User: The target is EscA, a protein from Pseudomonadota, possibly just one domain of it, and the binder is a nanobody.

Target sequence: MTEQDDLATLHGFFNQGGTLQALMNIAPDDLDHVYSYACQLFDAEDYAGAKRFYLLLTRLSHWQYEYWLSLGLCCQRLEEHEQAVSCFGQAGLLRLDDPQPAYLAGLSYRQIGQTALAAKAFSAALKWCAARPQHQAIKEEILRQLTPLTEETHP

Starting nanobody: QVQLVESGGRLVQTGGSLRLSCAASGDTELILIMGWFRQAPGKEREFVAAIWLALGKTYYADSVAGRFTISRDNAKNTVALQMNSLKPEDTAIYYCAALALDENEQLEIYWGQGTQVTVSS

This is the structural model for those sequences.
């Protein structure tokens, strides 16, 4: 087995639509089982274990809001805030009217001392809350987070 | 970094049985899926069987379903392929494969060296 053989095999995966799922013969409902297992690990506070499966899920199906949100939450719990913000950014692109990805990104920005970016993320999350009653609880939390940040920067 | 070593390939007669084994070493906690591929002379490498290590769920190519069984021994980081009712068209080099995360958290496929299975009439 040579380095050339390994490269050719890898290119074969990508040329078949870039999905390891197709080559591993994984059906869509099998991804649901993987997701459920990752969530069980998360609930048991095995965030490193859960992260491995959420990483796999995002690689196999890039356009799933829940996979990116859950990966970001794992990263947050692991104190990996730069990666968390990237994951929440992807989730936000997949569901534009949802305040939660921007809110979670704000929490991570605050934790790494990026106060201006945190305020920006919380303000974006607040915009997505609008006047919708289903977002009232998260809206109150966003405002609680945002108020101290604007006071610190206010002359 | 995952290393895979296959064993068990040999000459068997049609209708016979054979058990292949693959031992994983290195960063085995990073392995998500293990499986088997095969390559016959003049053909492309094709999927045979795979197992989710954490879930225990197994997958088989249509050509081997019902005849081959993949299994795992977690204590030994070993997967096995039990091959029954072998046919001449099963003749191939059988490769163990592992889908795992690398040090950059990217998915990589690691391959063993291969073990020859030959099925005679």
């Amino acid at each position: 087995m040579t380095e050339q053989d390994d490269l050719a095999t890898l290119h074969g995966f990508f040329n078949q639509g870039g999905t390891l799922q197709a080559l591993m013969n994984i059906a869509p409902d099998d991804l649901d089982h993987v997701y459920s297992y990752a969530c069980q690990l998360f609930d048991a506070e095995d965030y490193a274990g859960a992260k491995r499966f959420y990483l796999l899920l995002t690689r196999l199906s890039h356009w799933q809001y829940e996979y990116w949100l859950s990966l970001g939450l794992c990263c947050q719990r692991l104190e990996e805030h730069e990666q968390a913000v990237s994951c929440f950014g992807q989730a936000g692109l997949l569901r534009l009217d949802d305040p939660q990805p921007a809110y979670l990104a704000g929490l991570s920005y605050r934790q790494i001392g990026q106060t201006a970016l945190a305020a920006k993320a919380f303000s974006a999350a607040l915009k997505w809350c609008a006047a919708r009653p289903q977002h009232q609880a998260i809206k109150e939390e966003i405002l609680r987070q945002l108020t101290p940040l604007t006071e610190e920067t206010h002359p | 970094q995952v290393q895979l070593v296959e064993s068990g390939g040999r000459l068997v007669q049609t209708g016979g049985s054979l058990r292949l084994s693959c031992a994983a070493s290195g960063d085995t906690e990073l392995i998500l899926i293990m499986g088997w591929f095969r390559q016959a002379p003049g053909k492309e490498r094709e999927f045979v069987a795979a197992i989710w290590l954490a879930l225990g769920k197994t997958y088989y190519a249509d050509s081997v379903a019902g005849r081959f069984t993949i299994s795992r021994d977690n204590a030994k980081n070993t997967v096995a392929l039990q091959m029954n009712s072998l046919k001449p068209e099963d003749t191939a080099i059988y490769y163990c494969a592992a889908l795992a995360l690398d040090e950059n958290e990217q998915l990589e496929i690691y391959w063993g060296q291969g073990t020859q299975v030959t099925v005679s009439s």

What does the site look like?

Expert: It is mostly helical. Target residues L20, L23, M24, V34, Y37, F53, L55 and L56 offer a hydrophobic surface, accompanied by acidic D30 and basic K51, R52 and R59. Numbering runs sequentially along each chain, without an antibody scheme. All structures and binding outcomes here are computed, not measured.

User: The binder's W52, in CDR2, rests against target V34, F53 and L56. Would W52L be a step backward?

Expert: No, a predicted step forward, and this variant becomes the current lead. Leucine only grazes target V34 and L56, while binder L55 gains contact with target H33. The smaller side chain may let the loop settle differently, though the contacts don't clearly explain the gain.

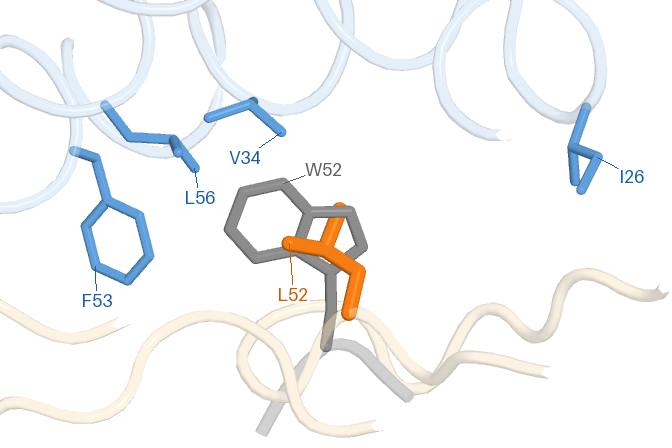
W52L near target I26, V34, F53 and L56, with the old side chain gray, the new one orange and target residues blue. Each close-up shows one of several predicted models, with close polar atoms joined by dashes; the text goes by what most predictions agree on, which may be fewer bonds.

User: In CDR3, L107 lies against target L56 and R59. Assess whether L107D damages binding.

Expert: It does; predicted binding suffers. Aspartate forms a salt bridge with target R59 but gives up L56, and the binder shifts, losing its contacts with target Y37. The charge pair apparently cannot replace hydrophobic packing.

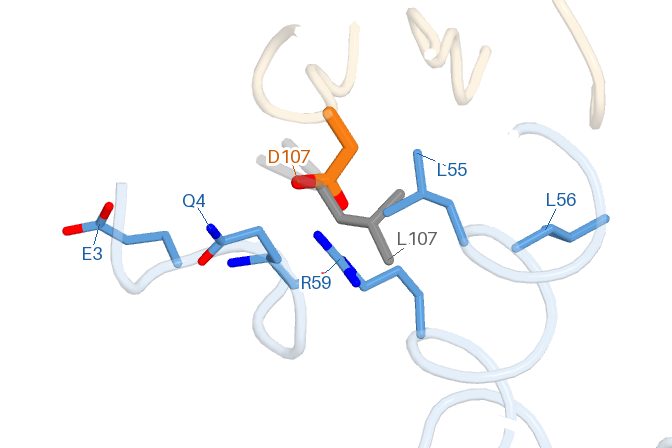
L107D with target L55, L56 and R59.

User: Binder L52 just brushes target V34 and L56. Tell me what L52N does to affinity.

Expert: It lowers predicted affinity. Asparagine keeps only a faint touch on target V34, the binder moves, and its L55 leaves target Y37. A small polar amide probably suits this greasy patch poorly.

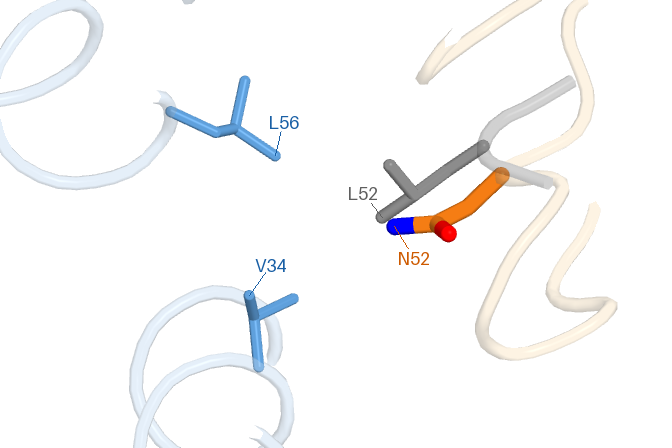
L52N with target V34 and L56.

User: Back to binder L107, against target L56 and R59. If the L107Q variant were built, would it beat the current lead?

Expert: Probably not; it is predicted to fall far short. No reliable bound arrangement emerges, so new contacts can't be described. Together with aspartate, this suggests the position needs a nonpolar side chain.

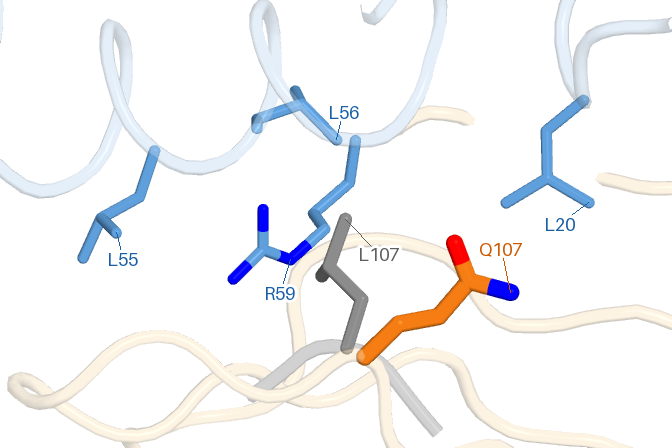
L107Q with target L20, L55, L56 and R59.

User: A54 in CDR2 sits against target Y37 and F53. Would the nanobody bind better or worse after A54S?

Expert: Worse, by prediction, and its placement becomes uncertain. Serine's hydroxyl may be costly to bury against those aromatic rings.

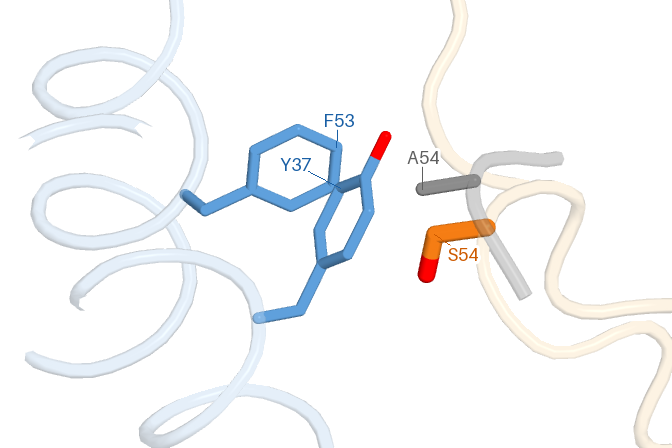
A54S with target Y37 and F53.

User: L101 in CDR3 contacts target R52 and L55. Is L101V predicted to improve on the current lead?

Expert: No, they are roughly equal, so leucine stays. Valine keeps the same partners, and binder L30 also reaches target R52. A shorter hydrophobic side chain seems sufficient here.

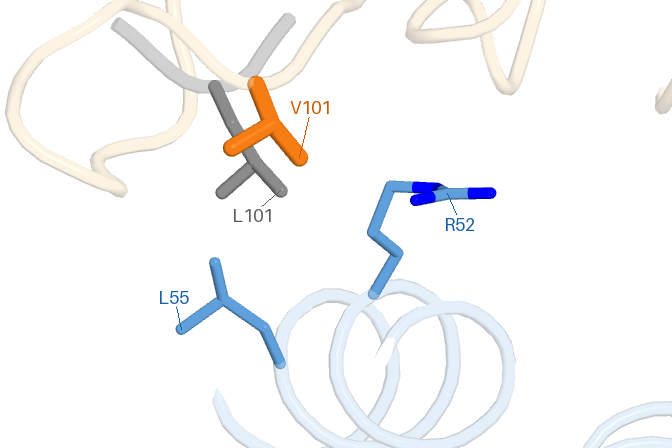
L101V with target R52 and L55.

User: In the current lead, K57 of CDR2 lies against target D30 and forms a salt bridge with it, while I109 of CDR3 touches target F13. Would K57N with I109R be a step backward?

Expert: Yes, predicted binding worsens greatly, with no dependable model of the complex. The pair removes a salt bridge and puts charge at a hydrophobic contact. Either could matter, and this variant cannot separate them.

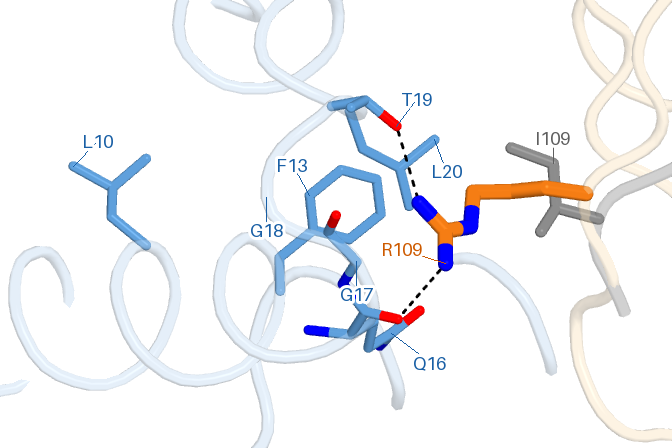
I109R with target residues including F13, T19 and L20.

User: L99 in CDR3 makes only glancing contact with target L56. Assess whether L99T damages binding.

Expert: It does; modelled binding suffers. Threonine just skims target L20. Leucine may help fill a hydrophobic space or support CDR3, though such faint contacts leave the cause unclear.

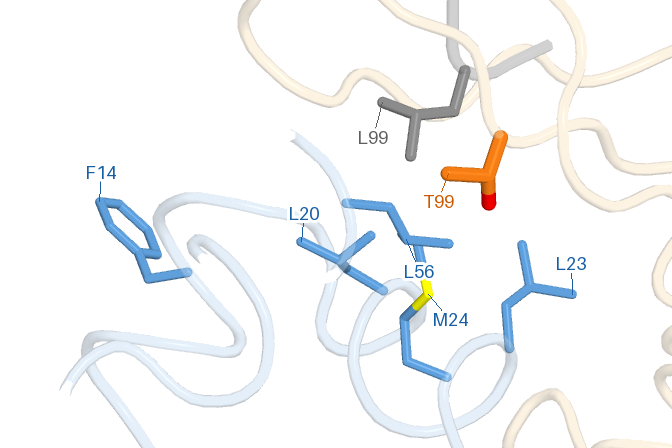
L99T with target L20, L23, M24 and L56.

User: L32 in CDR1 meets target F53 and L56, and binder L101 meets target R52 and L55. What does L32Y with L101Y do to affinity?

Expert: It leaves predicted affinity about unchanged, so neither is kept. Both tyrosines retain the old partners, and Y101 adds a hydrogen bond to the backbone of target R52. The binder repositions, gaining contacts with target T9, M24 and L60, while its A54 and L55 leave target Y37. Gains and losses may cancel, and each tyrosine's share is unknown.

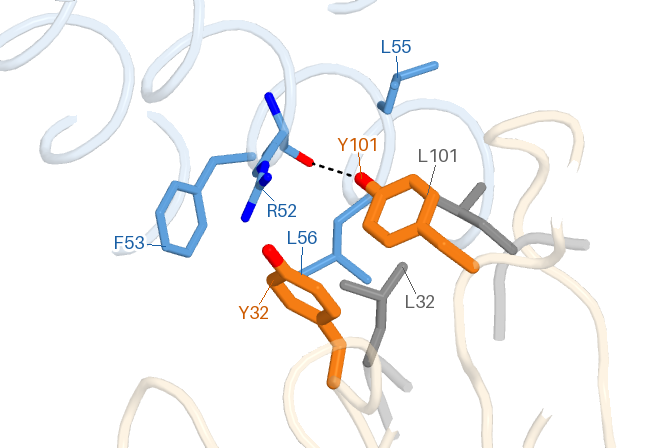
L32Y and L101Y with target R52, F53, L55 and L56.

User: Binder K57 has its packing and salt bridge with target D30. If K57S were built, would it beat the current lead?

Expert: Probably not; it is expected to fall short. Serine hardly reaches target D30. Both charge and length are gone, so either could account for the drop.

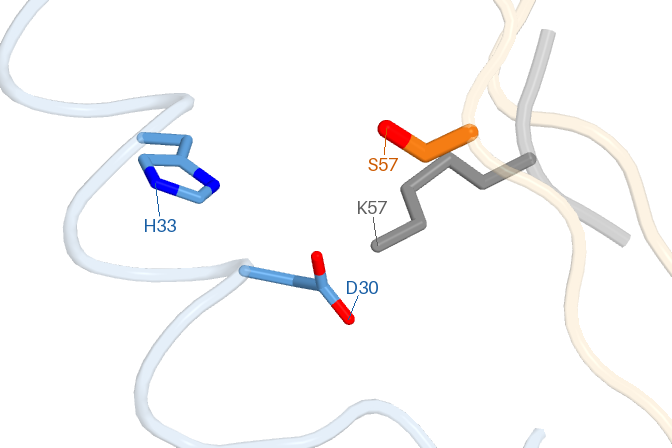
K57S with target D30 and H33.

User: Starting from that same K57 contact with target D30, would binding be better or worse after K57I?

Expert: Neither; it is predicted to be similar, and lysine stays. Isoleucine lies against target D30 without a salt bridge. Set beside serine, this suggests that enough bulk to pack there matters more than positive charge.

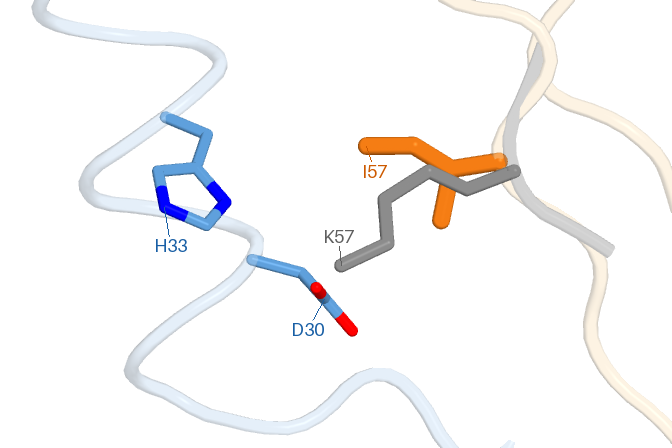
K57I with target D30 and H33.

User: Binder L99 still lightly touches target L56. Is L99R predicted to be an improvement?

Expert: No, a large step backward, and the model finds no convincing way to seat the binder. Arginine would probably bring a long, charged side chain among the target's leucines. Like threonine, it points to a preference for nonpolar character.

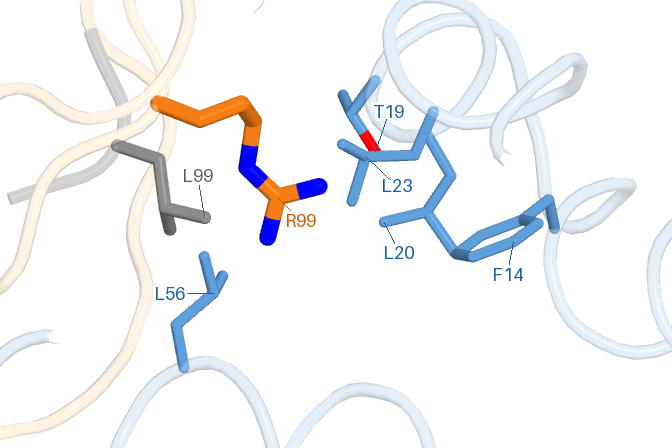
L99R with target F14, L20, L23 and L56.

User: Binder L32 rests on target F53 and L56. Would L32V be a step backward?

Expert: Yes, predicted binding worsens. Valine keeps target L56 but loses F53, and binder L55 comes away from target Y37. It seems too short to span this patch.

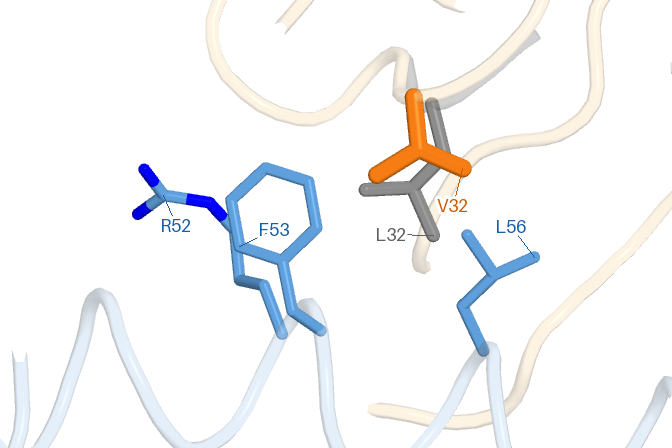
L32V with target R52, F53 and L56.

User: Take that same L32, against target F53 and L56. Assess whether L32F damages binding.

Expert: It doesn't; predicted binding improves greatly, making this variant the current lead. Phenylalanine keeps target F53 and L56 and extends to R52. As the binder shifts, its L30 and a backbone hydrogen bond involving its E29 also engage target R52, and its L107 reaches target F13. Binder L55 loses target Y37, and binder Y59 no longer packs against target D30.

The larger ring probably fills the patch better. Tyrosine brought no such gain, but it came with L101Y, so its hydroxyl cannot be singled out.

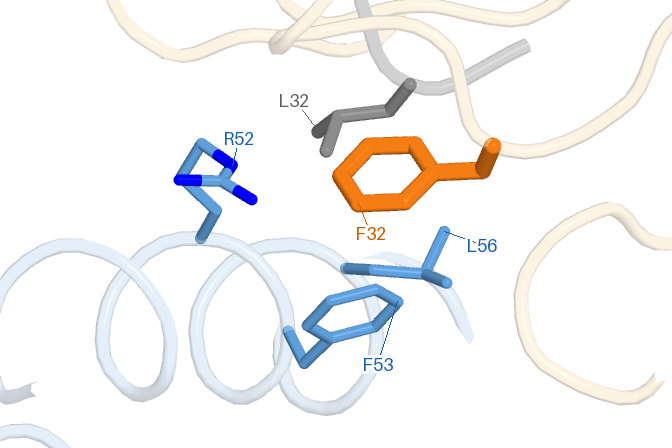
L32F with target R52, F53 and L56.

User: In CDR2, L52 now grazes target D30 and V34. Binder Y59 lies against target I26, hydrogen bonding to its backbone and to target D30. Tell me what L52W with Y59H does to affinity.

Expert: It raises predicted affinity, and both substitutions are kept. Tryptophan contacts target I26, D30, V34 and L56 and hydrogen bonds to D30. Histidine leaves I26 but rests against D30 and retains a hydrogen bond to it. Binder I33, F37 and F47 gain target M24, while contacts with target T19 and F13 disappear.

Neither substitution can be credited alone. Since W52L helped earlier, tryptophan's value may depend on its neighbours, with binder F32 or the smaller H59 perhaps letting it fit differently.

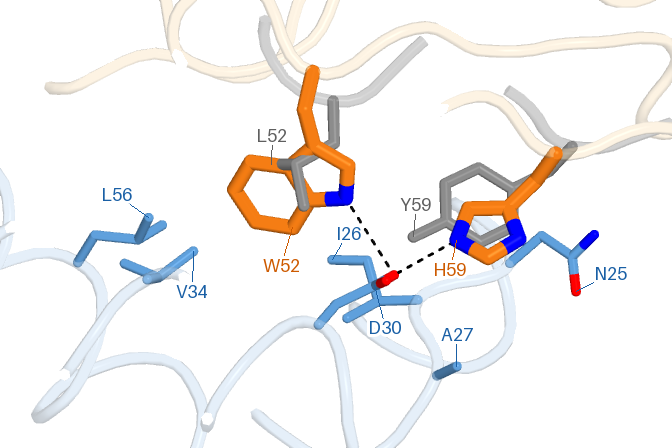
L52W and Y59H with target I26, D30, V34 and L56.

User: Which design is best overall?

Expert: That last variant, predicted to bind far better than the start, with a confidently modelled interface. Position 52 is tryptophan again, so only L32F and Y59H differ.

Final sequence: QVQLVESGGRLVQTGGSLRLSCAASGDTELIFIMGWFRQAPGKEREFVAAIWLALGKTHYADSVAGRFTISRDNAKNTVALQMNSLKPEDTAIYYCAALALDENEQLEIYWGQGTQVTVSS

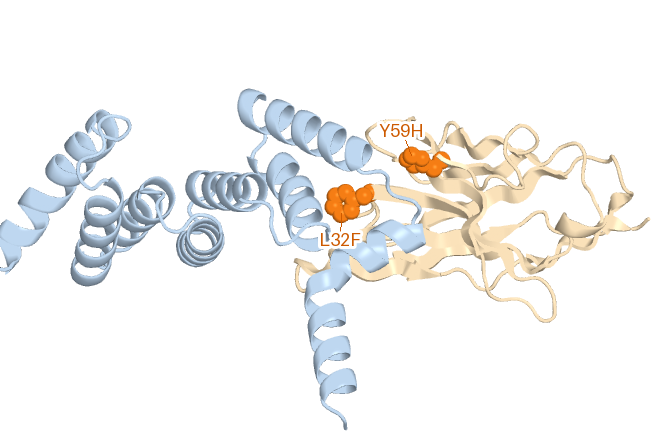
The final complex, with the target pale blue, the binder pale orange and side chains differing from the start as orange spheres.

User: What does this target want from a binder?

Expert: The predictions favor broad hydrophobic coverage. That means phenylalanine at binder position 32 against target R52, F53 and L56, alanine at 54 against target Y37 and F53, and leucines at 99 and 107 near target M24 and L56, respectively. Binder I33, F37, F47 and I109 also cover target M24, though none was varied alone. Position 101 tolerates leucine or valine.

Around target D30, they favor lysine or isoleucine at binder position 57, and tryptophan at 52 paired with histidine at 59. Binder E105 supplies an untested salt bridge to target K51.

They disfavor shortening 32 to valine or 57 to serine, asparagine at 52, serine at 54, and polar or charged side chains at 99 and 107, even where a new salt bridge can form.